The target is an acetyl-CoA synthetase from Actinomycetes, possibly a single domain of it. The site combines a helix bearing an exposed tryptophan with several neighboring loops.

Target sequence: MGFQELTPKELLGAGHAAPEINDTAWHVRWDAPDAPDASEVLAALPPEVEFHTSGSTGPSRCWQRTREYAWSEAGMLAGFVSAGVHGPPGAVVAFAPPLHVYGALATYLMPARLGVPVWYRKSYVGAMPEVGHGHTVVVATPWIFSLLLRNIDWVRSLGHLTVLYSSAMLPGDAHTLLEQAGSGRVTLVELLGSTETGGIATRRWSGGEPPAWTLFPDVSYGTESPSAGTAQDTESAAELVIRSPRLGHQPGQPRPADWRTGDLVEPVDARTFRLVGRVGRLVKVNGRRINLDETEHVLRTAIDCEDLALVAVGDPMTGEQIDLHVVSTPGTDLSEVPALLGVRPRKVHKVPRINRSKTGKLLHHQKTPVTEPVTQPRRES

Starting 66-residue minibinder: GMYEMNDDEQLLYDMLQQALEYLKENGDDDEKVERVMDFLESIKQNGLSDELDKEIMDFMYEIYFG

Here is the predicted structure of the unmutated complex.
Amino acid sequence: MGFQELTPKELLGAGHAAPEINDTAWHVRWDAPDAPDASEVLAALPPEVEFHTSGSTGPSRCWQRTREYAWSEAGMLAGFVSAGVHGPPGAVVAFAPPLHVYGALATYLMPARLGVPVWYRKSYVGAMPEVGHGHTVVVATPWIFSLLLRNIDWVRSLGHLTVLYSSAMLPGDAHTLLEQAGSGRVTLVELLGSTETGGIATRRWSGGEPPAWTLFPDVSYGTESPSAGTAQDTESAAELVIRSPRLGHQPGQPRPADWRTGDLVEPVDARTFRLVGRVGRLVKVNGRRINLDETEHVLRTAIDCEDLALVAVGDPMTGEQIDLHVVSTPGTDLSEVPALLGVRPRKVHKVPRINRSKTGKLLHHQKTPVTEPVTQPRRES
Amino acid sequence: GMYEMNDDEQLLYDMLQQALEYLKENGDDDEKVERVMDFLESIKQNGLSDELDKEIMDFMYEIYFG
Repeated sequence: MGFQELTPKELLGAGHAAPEINDTAWHVRWDAPDAPDASEVLAALPPEVEFHTSGSTGPSRCWQRTREYAWSEAGMLAGFVSAGVHGPPGAVVAFAPPLHVYGALATYLMPARLGVPVWYRKSYVGAMPEVGHGHTVVVATPWIFSLLLRNIDWVRSLGHLTVLYSSAMLPGDAHTLLEQAGSGRVTLVELLGSTETGGIATRRWSGGEPPAWTLFPDVSYGTESPSAGTAQDTESAAELVIRSPRLGHQPGQPRPADWRTGDLVEPVDARTFRLVGRVGRLVKVNGRRINLDETEHVLRTAIDCEDLALVAVGDPMTGEQIDLHVVSTPGTDLSEVPALLGVRPRKVHKVPRINRSKTGKLLHHQKTPVTEPVTQPRRES
Repeated sequence: GMYEMNDDEQLLYDMLQQALEYLKENGDDDEKVERVMDFLESIKQNGLSDELDKEIMDFMYEIYFG
């Protein structure tokens, strides 16, 4: 399976959402002498660029940004991957489809901003393209690290590899790649964002512990978030609220001023923060405010059992209630649960096993949605 | 019969197993979990066709881009 040669004009003419661009493997030379310049690229884009969220549990939504903001964001991505001692990249190998906001920015537009050749394919099957021995960027999807490890000789043949990556999930294979590729060969450039917000923060690292996140140059903390420009940082975790000119808007609706991300952060300064989790599952039961994640920790420490979880449930008559799921042992005694929880559980479910997300959500076959429709949905799938 | 996966098939099989763990950890619905299990079985029984590769990759990108 080879790469179809396309000109930059053919790529632009098809549009980022076209099936022939998303479902084929192609190679485009933005380094060609007749490649369109910035004004020609902008003129070829629709004035409003549309992106859709997938409707895996609900209807899809259409989000719009101006072409100027899409082009500006692609320029920031080009800057992030060009930073550091290895200089600007000479090639891009992309696996993120142009249809989605990340692929539209990183696969479709960023190579134009860099002025370099790009190879795109959706499939992970097949040989890596021959890109030379310089600095290459891989536009990654969540499972790219397994692919790169299986192609470690290709990785080692490069002078430098920058992996651009946008996900809530950083697999352990990322650390394995950094170790096996050789000292200084691979840099991770991670992006934090969504279809609704575009990119909001980035971090860059080559080993050791991941650093703090840095807001994109045009993003600031919103009015309700702490920053270095306000009173002293408290060091307590808070929900990240952002202000950005690149927040998406639905057709016919004004762009939001601020966006509540649902991410729980510890600010470091006016532009940097540590990501510590999702805004906790705070519920009110009988006037008591309960953080389900913190309370689960208390219960696990105090109750002799194999596992347990608290689940918020909605009730039109009583408001919010809490169910307890428990994997018990013969010595399990739940008599202290109401005192430790501060309320009596609505139901206790004795189960053989609890499957849960990294954010503490139970797997959906046991889920009862409670406050999910309340405003700020992030990382829902 | 017995089917022995080649390196490309093994790569996608391993990636689907990672996707399965991701779905379980992030609270997605049983339908997506069952779909991944069907893909895994299809590779084991019949290997990878161009059409199956397309279906798998479309599904994996849907998980990622939600």

The binder's first helix lies against target Tyr124, Val125 and the helical stretch from Trp143 to Arg150. Its third helix shares Trp143 and reaches the loops around Pro97, Lys122 and Ser166. All structures and outcomes here come from computation, not experiment.

## Trial 1: D8W, D14Q, D29N

In the binder's first helix, Asp8 rests against target Val125 and Asp14 forms a salt bridge with Arg150. Loop residue Asp29 has no stable partner.

The variant ranks far lower than the start. It has no reliable pose, so contacts cannot explain the drop, though a bulky tryptophan or the missing salt bridge could contribute.

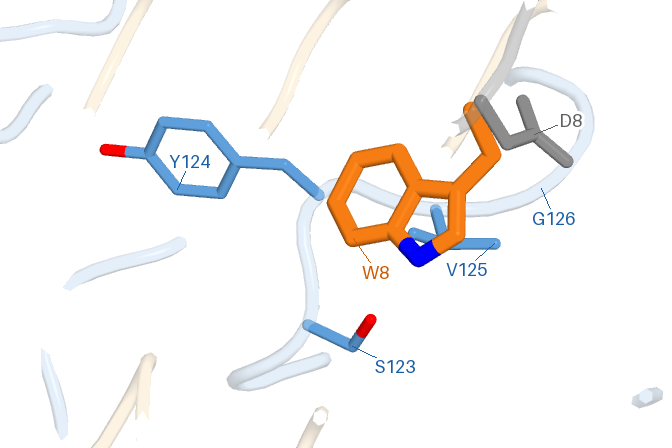
D8W overlaid on the earlier pose, with the old side chain gray, the new one orange and target Ser123 through Gly126 blue. Only one of the repeated predictions is pictured each time, with dashes for its possible hydrogen bonds; the text follows the consensus of the predictions, so the two can differ.

## Trial 2: D28S, Y61M, Y64E

Binder Asp28 is an unengaged loop residue. In the third helix, Tyr61 hydrogen-bonds to the target backbone at Phe95 and Lys122, while Tyr64 does so at Ser166 and covers Thr141 through Trp143.

The ranking hardly moves, and the start remains the running best. Met61 retains contact with target Pro97 and Thr141, Glu64 meets Pro142 and hydrogen-bonds to Ser167, and Ser28 only grazes the target. Neither tyrosine appears essential.

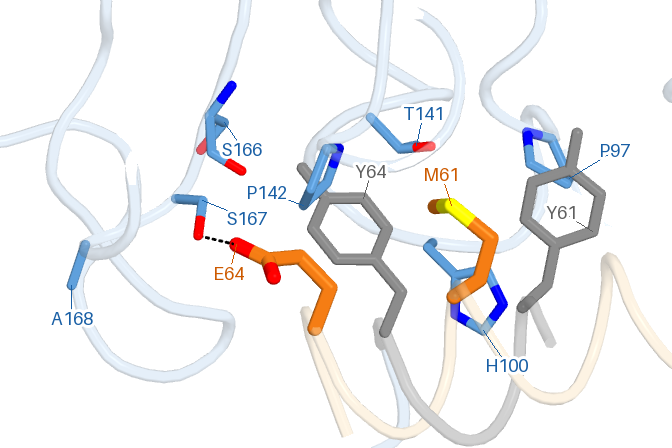
Y61M and Y64E beside target Pro97, Thr141, Pro142 and Ser167.

## Trial 3: L11I, A19V, D28N

Binder Leu11 nestles against target Ser146, Leu147 and Arg150, Ala19 faces Trp143, and Asp28 has no partner.

This combination ranks lower. Ile11 keeps only Arg150, Val19 still meets Trp143, and Asn28 stays free. Lost packing at position 11 is a plausible cause, although two beta-branched residues may also suit the helix poorly.

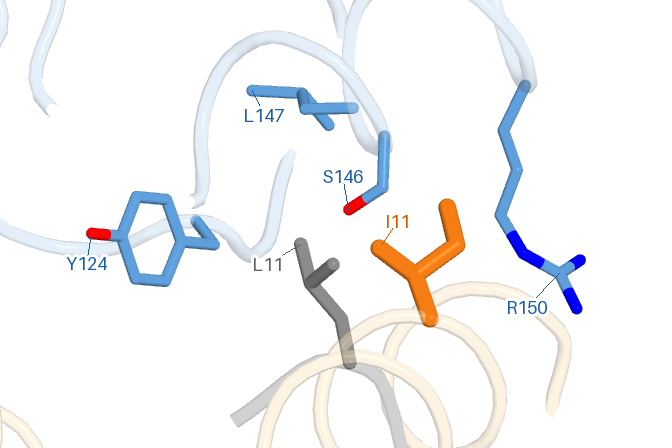
L11I with target Ser146, Leu147 and Arg150.

## Trial 4: E25R, D28A, D30E

These changes replace three acidic residues around the binder's first loop, none in lasting contact with the target.

The result is about level with the start. Glu30 gains a salt bridge to target Arg344, while Arg25 and Ala28 brush the surface. An exposed charge pair at the periphery probably adds little.

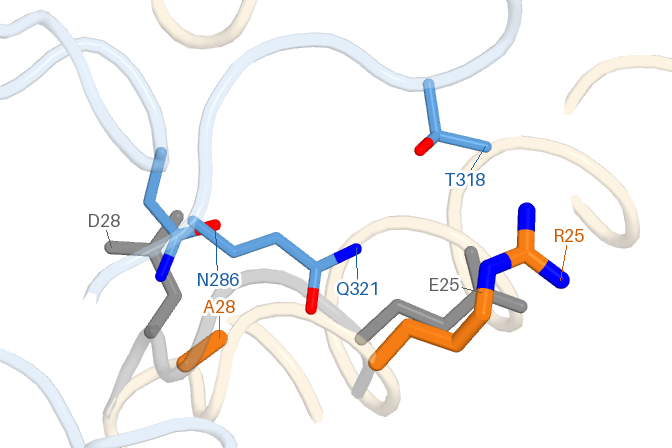
E25R and D28A near target Asn286 and Gln321, with the old binder overlaid on the new pose.

## Trial 5: Y61M, Y64E

The tyrosine changes return without D28S, again removing the binder's hydrogen bonds to the backbone of target Phe95, Lys122 and Ser166.

Again the rank is essentially unchanged. Met61 lies against target Pro97 and Thr141, and Glu64 bonds to Ser167. The pose shifts so that binder Leu12 and Asp53 engage target Tyr124, which may offset the losses.

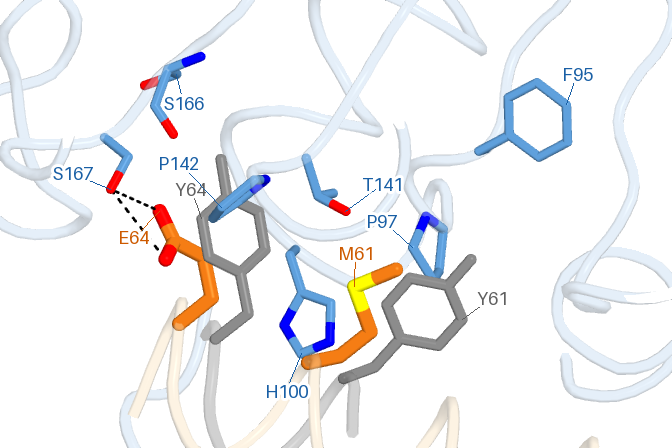
Y61M and Y64E among target Phe95, Pro97, Pro142 and Ser167.

## Trial 6: K32I, F65L

Lys32, in the binder's second helix, makes no regular contact. Phe65, near its C-terminus, leans on target His100 and Tyr102.

The pair ranks lower than the start. Leu65 scarcely reaches Tyr102, and binder Tyr61 loses its hydrogen bonds to the target backbone. The smaller side chain may anchor the helix end less well, but Ile32, still unengaged, could also affect the fold.

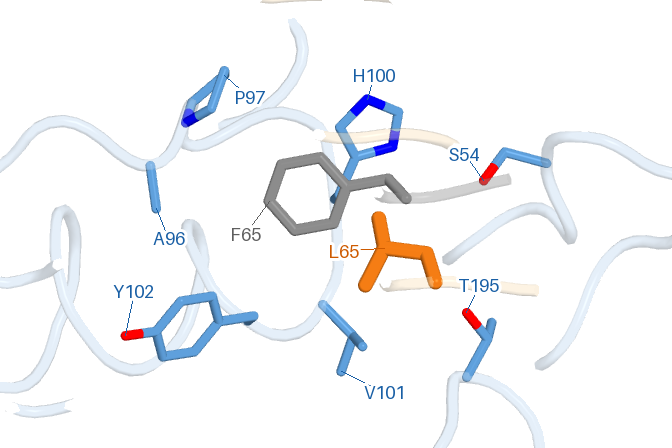
F65L near target Pro97, His100 and Tyr102.

## Trial 7: M15L, Y64E

Binder Met15 touches both Tyr124 and Trp143 of the target. Tyr64 spans target Thr141 through Trp143, plus Ser166 and Ser167.

This design ranks higher and becomes the running best, so both changes carry forward. Leu15 sits against Tyr124, while Glu64 touches Pro142 and bonds to Ser167. Binder Leu12 and Asp53 also engage Tyr124, but they did that in trial 5 without a gain. Leucine's more compact shape may help, or Glu64 may pay off when Tyr61 stays.

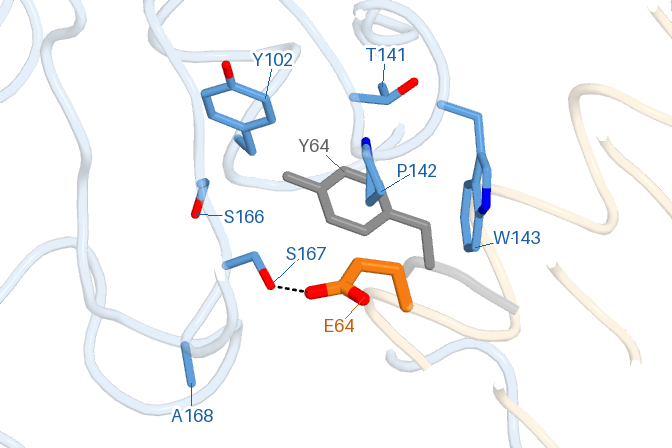
Y64E beside target Pro142, Trp143, Ser166 and Ser167.

## Trial 8: L11F, Q18R, M57F

In the running best, binder Leu11 reaches only target Arg150, and Gln18 skims Trp143, Ser146 and Asp173. Met57 lies against target Phe95 and Lys122 through Tyr124.

Together they rank higher, and all three changes join the running best. Phe11 recovers target Ser146 and Leu147, Arg18 hydrogen-bonds to Ser146 and pairs with Asp173, and Phe57 adds Pro97. Fuller aromatic packing and a complementary charge probably outweigh the contacts binder Asp53 loses, though no single change can be credited.

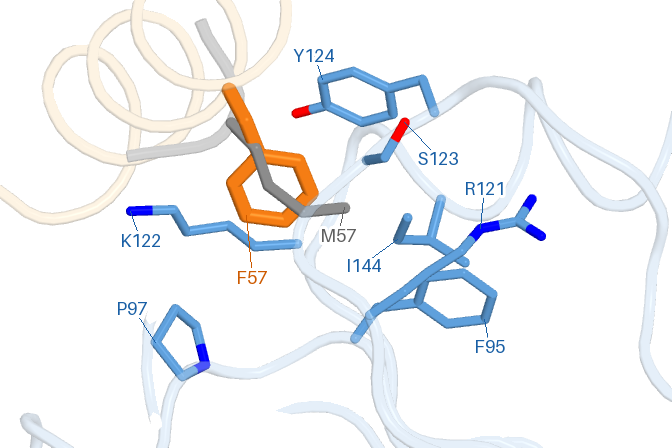
M57F with target Phe95, Pro97, Lys122 and Tyr124.

## Trial 9: Y22M, D50P, Y61N

Binder Tyr22 and Asp50 have no consistent partners, while Tyr61 now rests on target Pro97, His100 and Thr141.

The variant roughly ties with the running best and is not kept. Asn61 holds only Pro97, Met22 grazes Trp143, and Pro50 stays clear. New contacts elsewhere, including binder Phe11 with target Tyr124, may compensate for the missing ring.

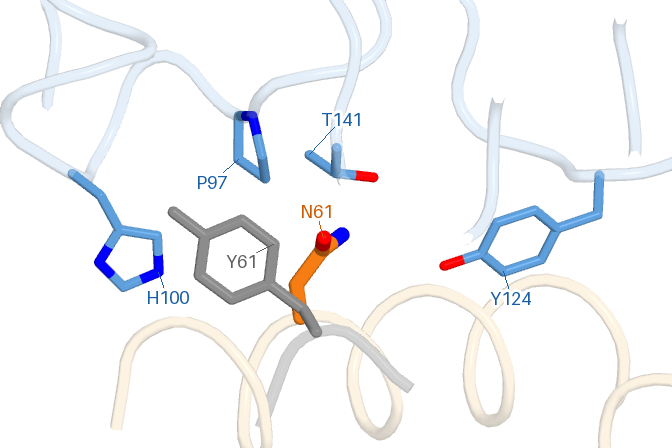
Y61N near target Pro97, His100 and Thr141.

## Trial 10: R18G, N26L, Y61D

Binder Arg18 links target Ser146 and Asp173, Asn26 is free, and Tyr61 covers the patch around Pro97.

Here the design ranks lower. Gly18 loses both polar links, Asp61 makes only glancing contact, and Leu26 finds no partner. Glycine may also loosen the helix, and a carboxylate probably suits the Pro97 patch less well than the neutral residues tried there.

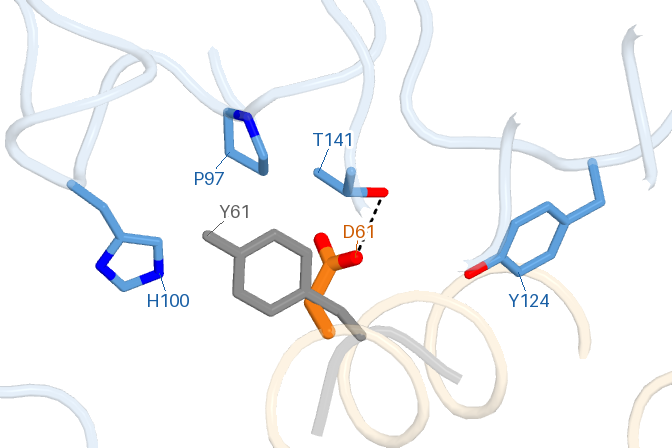
Y61D with target Pro97, His100, Tyr124 and Thr141.

## Trial 11: L12R, E64Y

Binder Leu12 presses against target Tyr124. Glu64, which reverts to the original tyrosine, currently touches Pro142 and Trp143.

A lower rank follows. Arg12 makes no lasting contact, Tyr64 meets target Pro142 and Met169, and binder Met60 lets go of Tyr124. Uncovering Tyr124 is a likely cost, but its effect cannot be separated from the reversion.

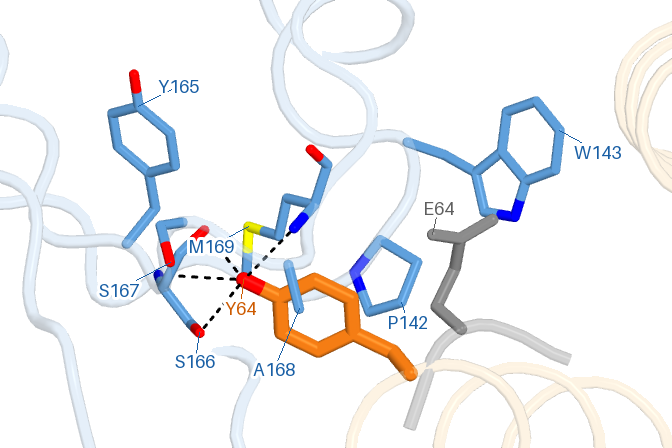
E64Y beside target Pro142, Trp143 and Met169.

## Trial 12: F11K, E25Y, F57Y

Binder Phe11 covers target Ser146, Leu147 and Arg150, while Phe57 fits among Phe95, Pro97 and Lys122 through Tyr124. Glu25 is unengaged.

This set ranks far lower than the running best. Lys11 touches only Arg150, a like charge, and binder Asp7 and Asp8 lose their links to that arginine. Tyr57 bonds to the Phe95 backbone but gives up Pro97, and Tyr25 merely brushes the target. Adding polarity at two packing positions is the likely problem.

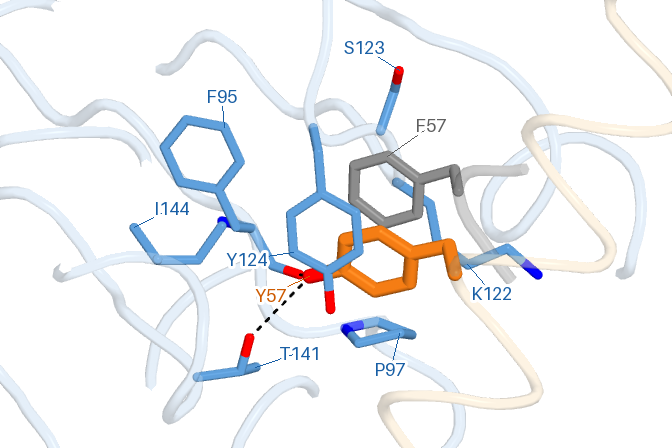
F57Y among target Phe95, Pro97, Lys122 and Tyr124.

## Trial 13: F11Y, Y22F

Binder Phe11, against target Ser146, Leu147 and Arg150, gains a hydroxyl, and the unengaged Tyr22 loses one.

There is no appreciable change in rank, so the running best stands. Tyr11 contacts target Tyr124 and Arg150 and hydrogen-bonds to Ser146 and the Leu147 backbone, while Phe22 meets Asn286. Either ring seems acceptable at position 11, perhaps because the new bonds just repay the cost of displacing water.

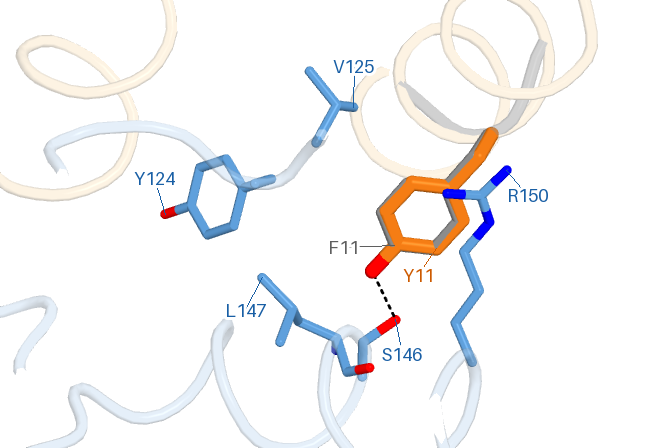
F11Y near target Tyr124, Ser146, Leu147 and Arg150, with the old binder overlaid on the new pose.

## What the predictions favor

The best design comes from trial 8. It carries L11F, M15L, Q18R, M57F and Y64E, and ranks far higher than the start.

Final sequence: GMYEMNDDEQFLYDLLQRALEYLKENGDDDEKVERVMDFLESIKQNGLSDELDKEIFDFMYEIEFG

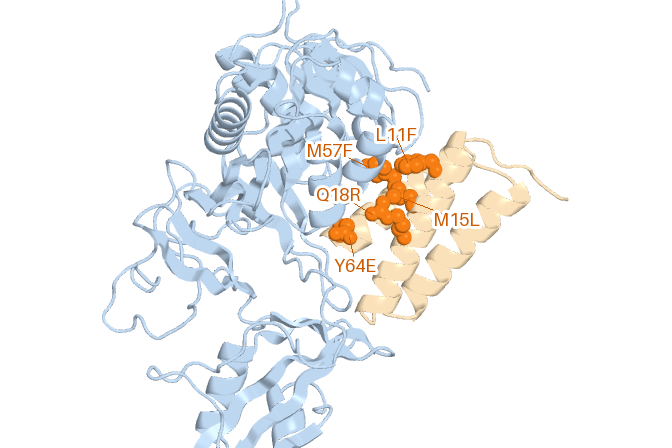
The final complex, with the target pale blue, the binder pale orange and the changed side chains as orange spheres.

The predictions favor aromatic rings at two binder positions: phenylalanine or tyrosine at 11, against the target helix, and phenylalanine at 57, beside target Phe95 and Pro97. Nonpolar binder residues Leu12, Leu15, Ala19, Met60 and Ile63 cover target Tyr124 and Trp143. Around this core, binder Asp8, Arg18 and Asp58 pair with target Arg150, Asp173 and Lys122, respectively. Glutamate suits position 64, and position 61 tolerates the neutral replacements tried.

Lower-ranking designs suggest avoiding isoleucine or lysine at binder position 11, arginine at 12, glycine at 18, tyrosine at 57, aspartate at 61 and leucine at 65. Each came with other changes, so its individual effect on predicted binding remains an inference.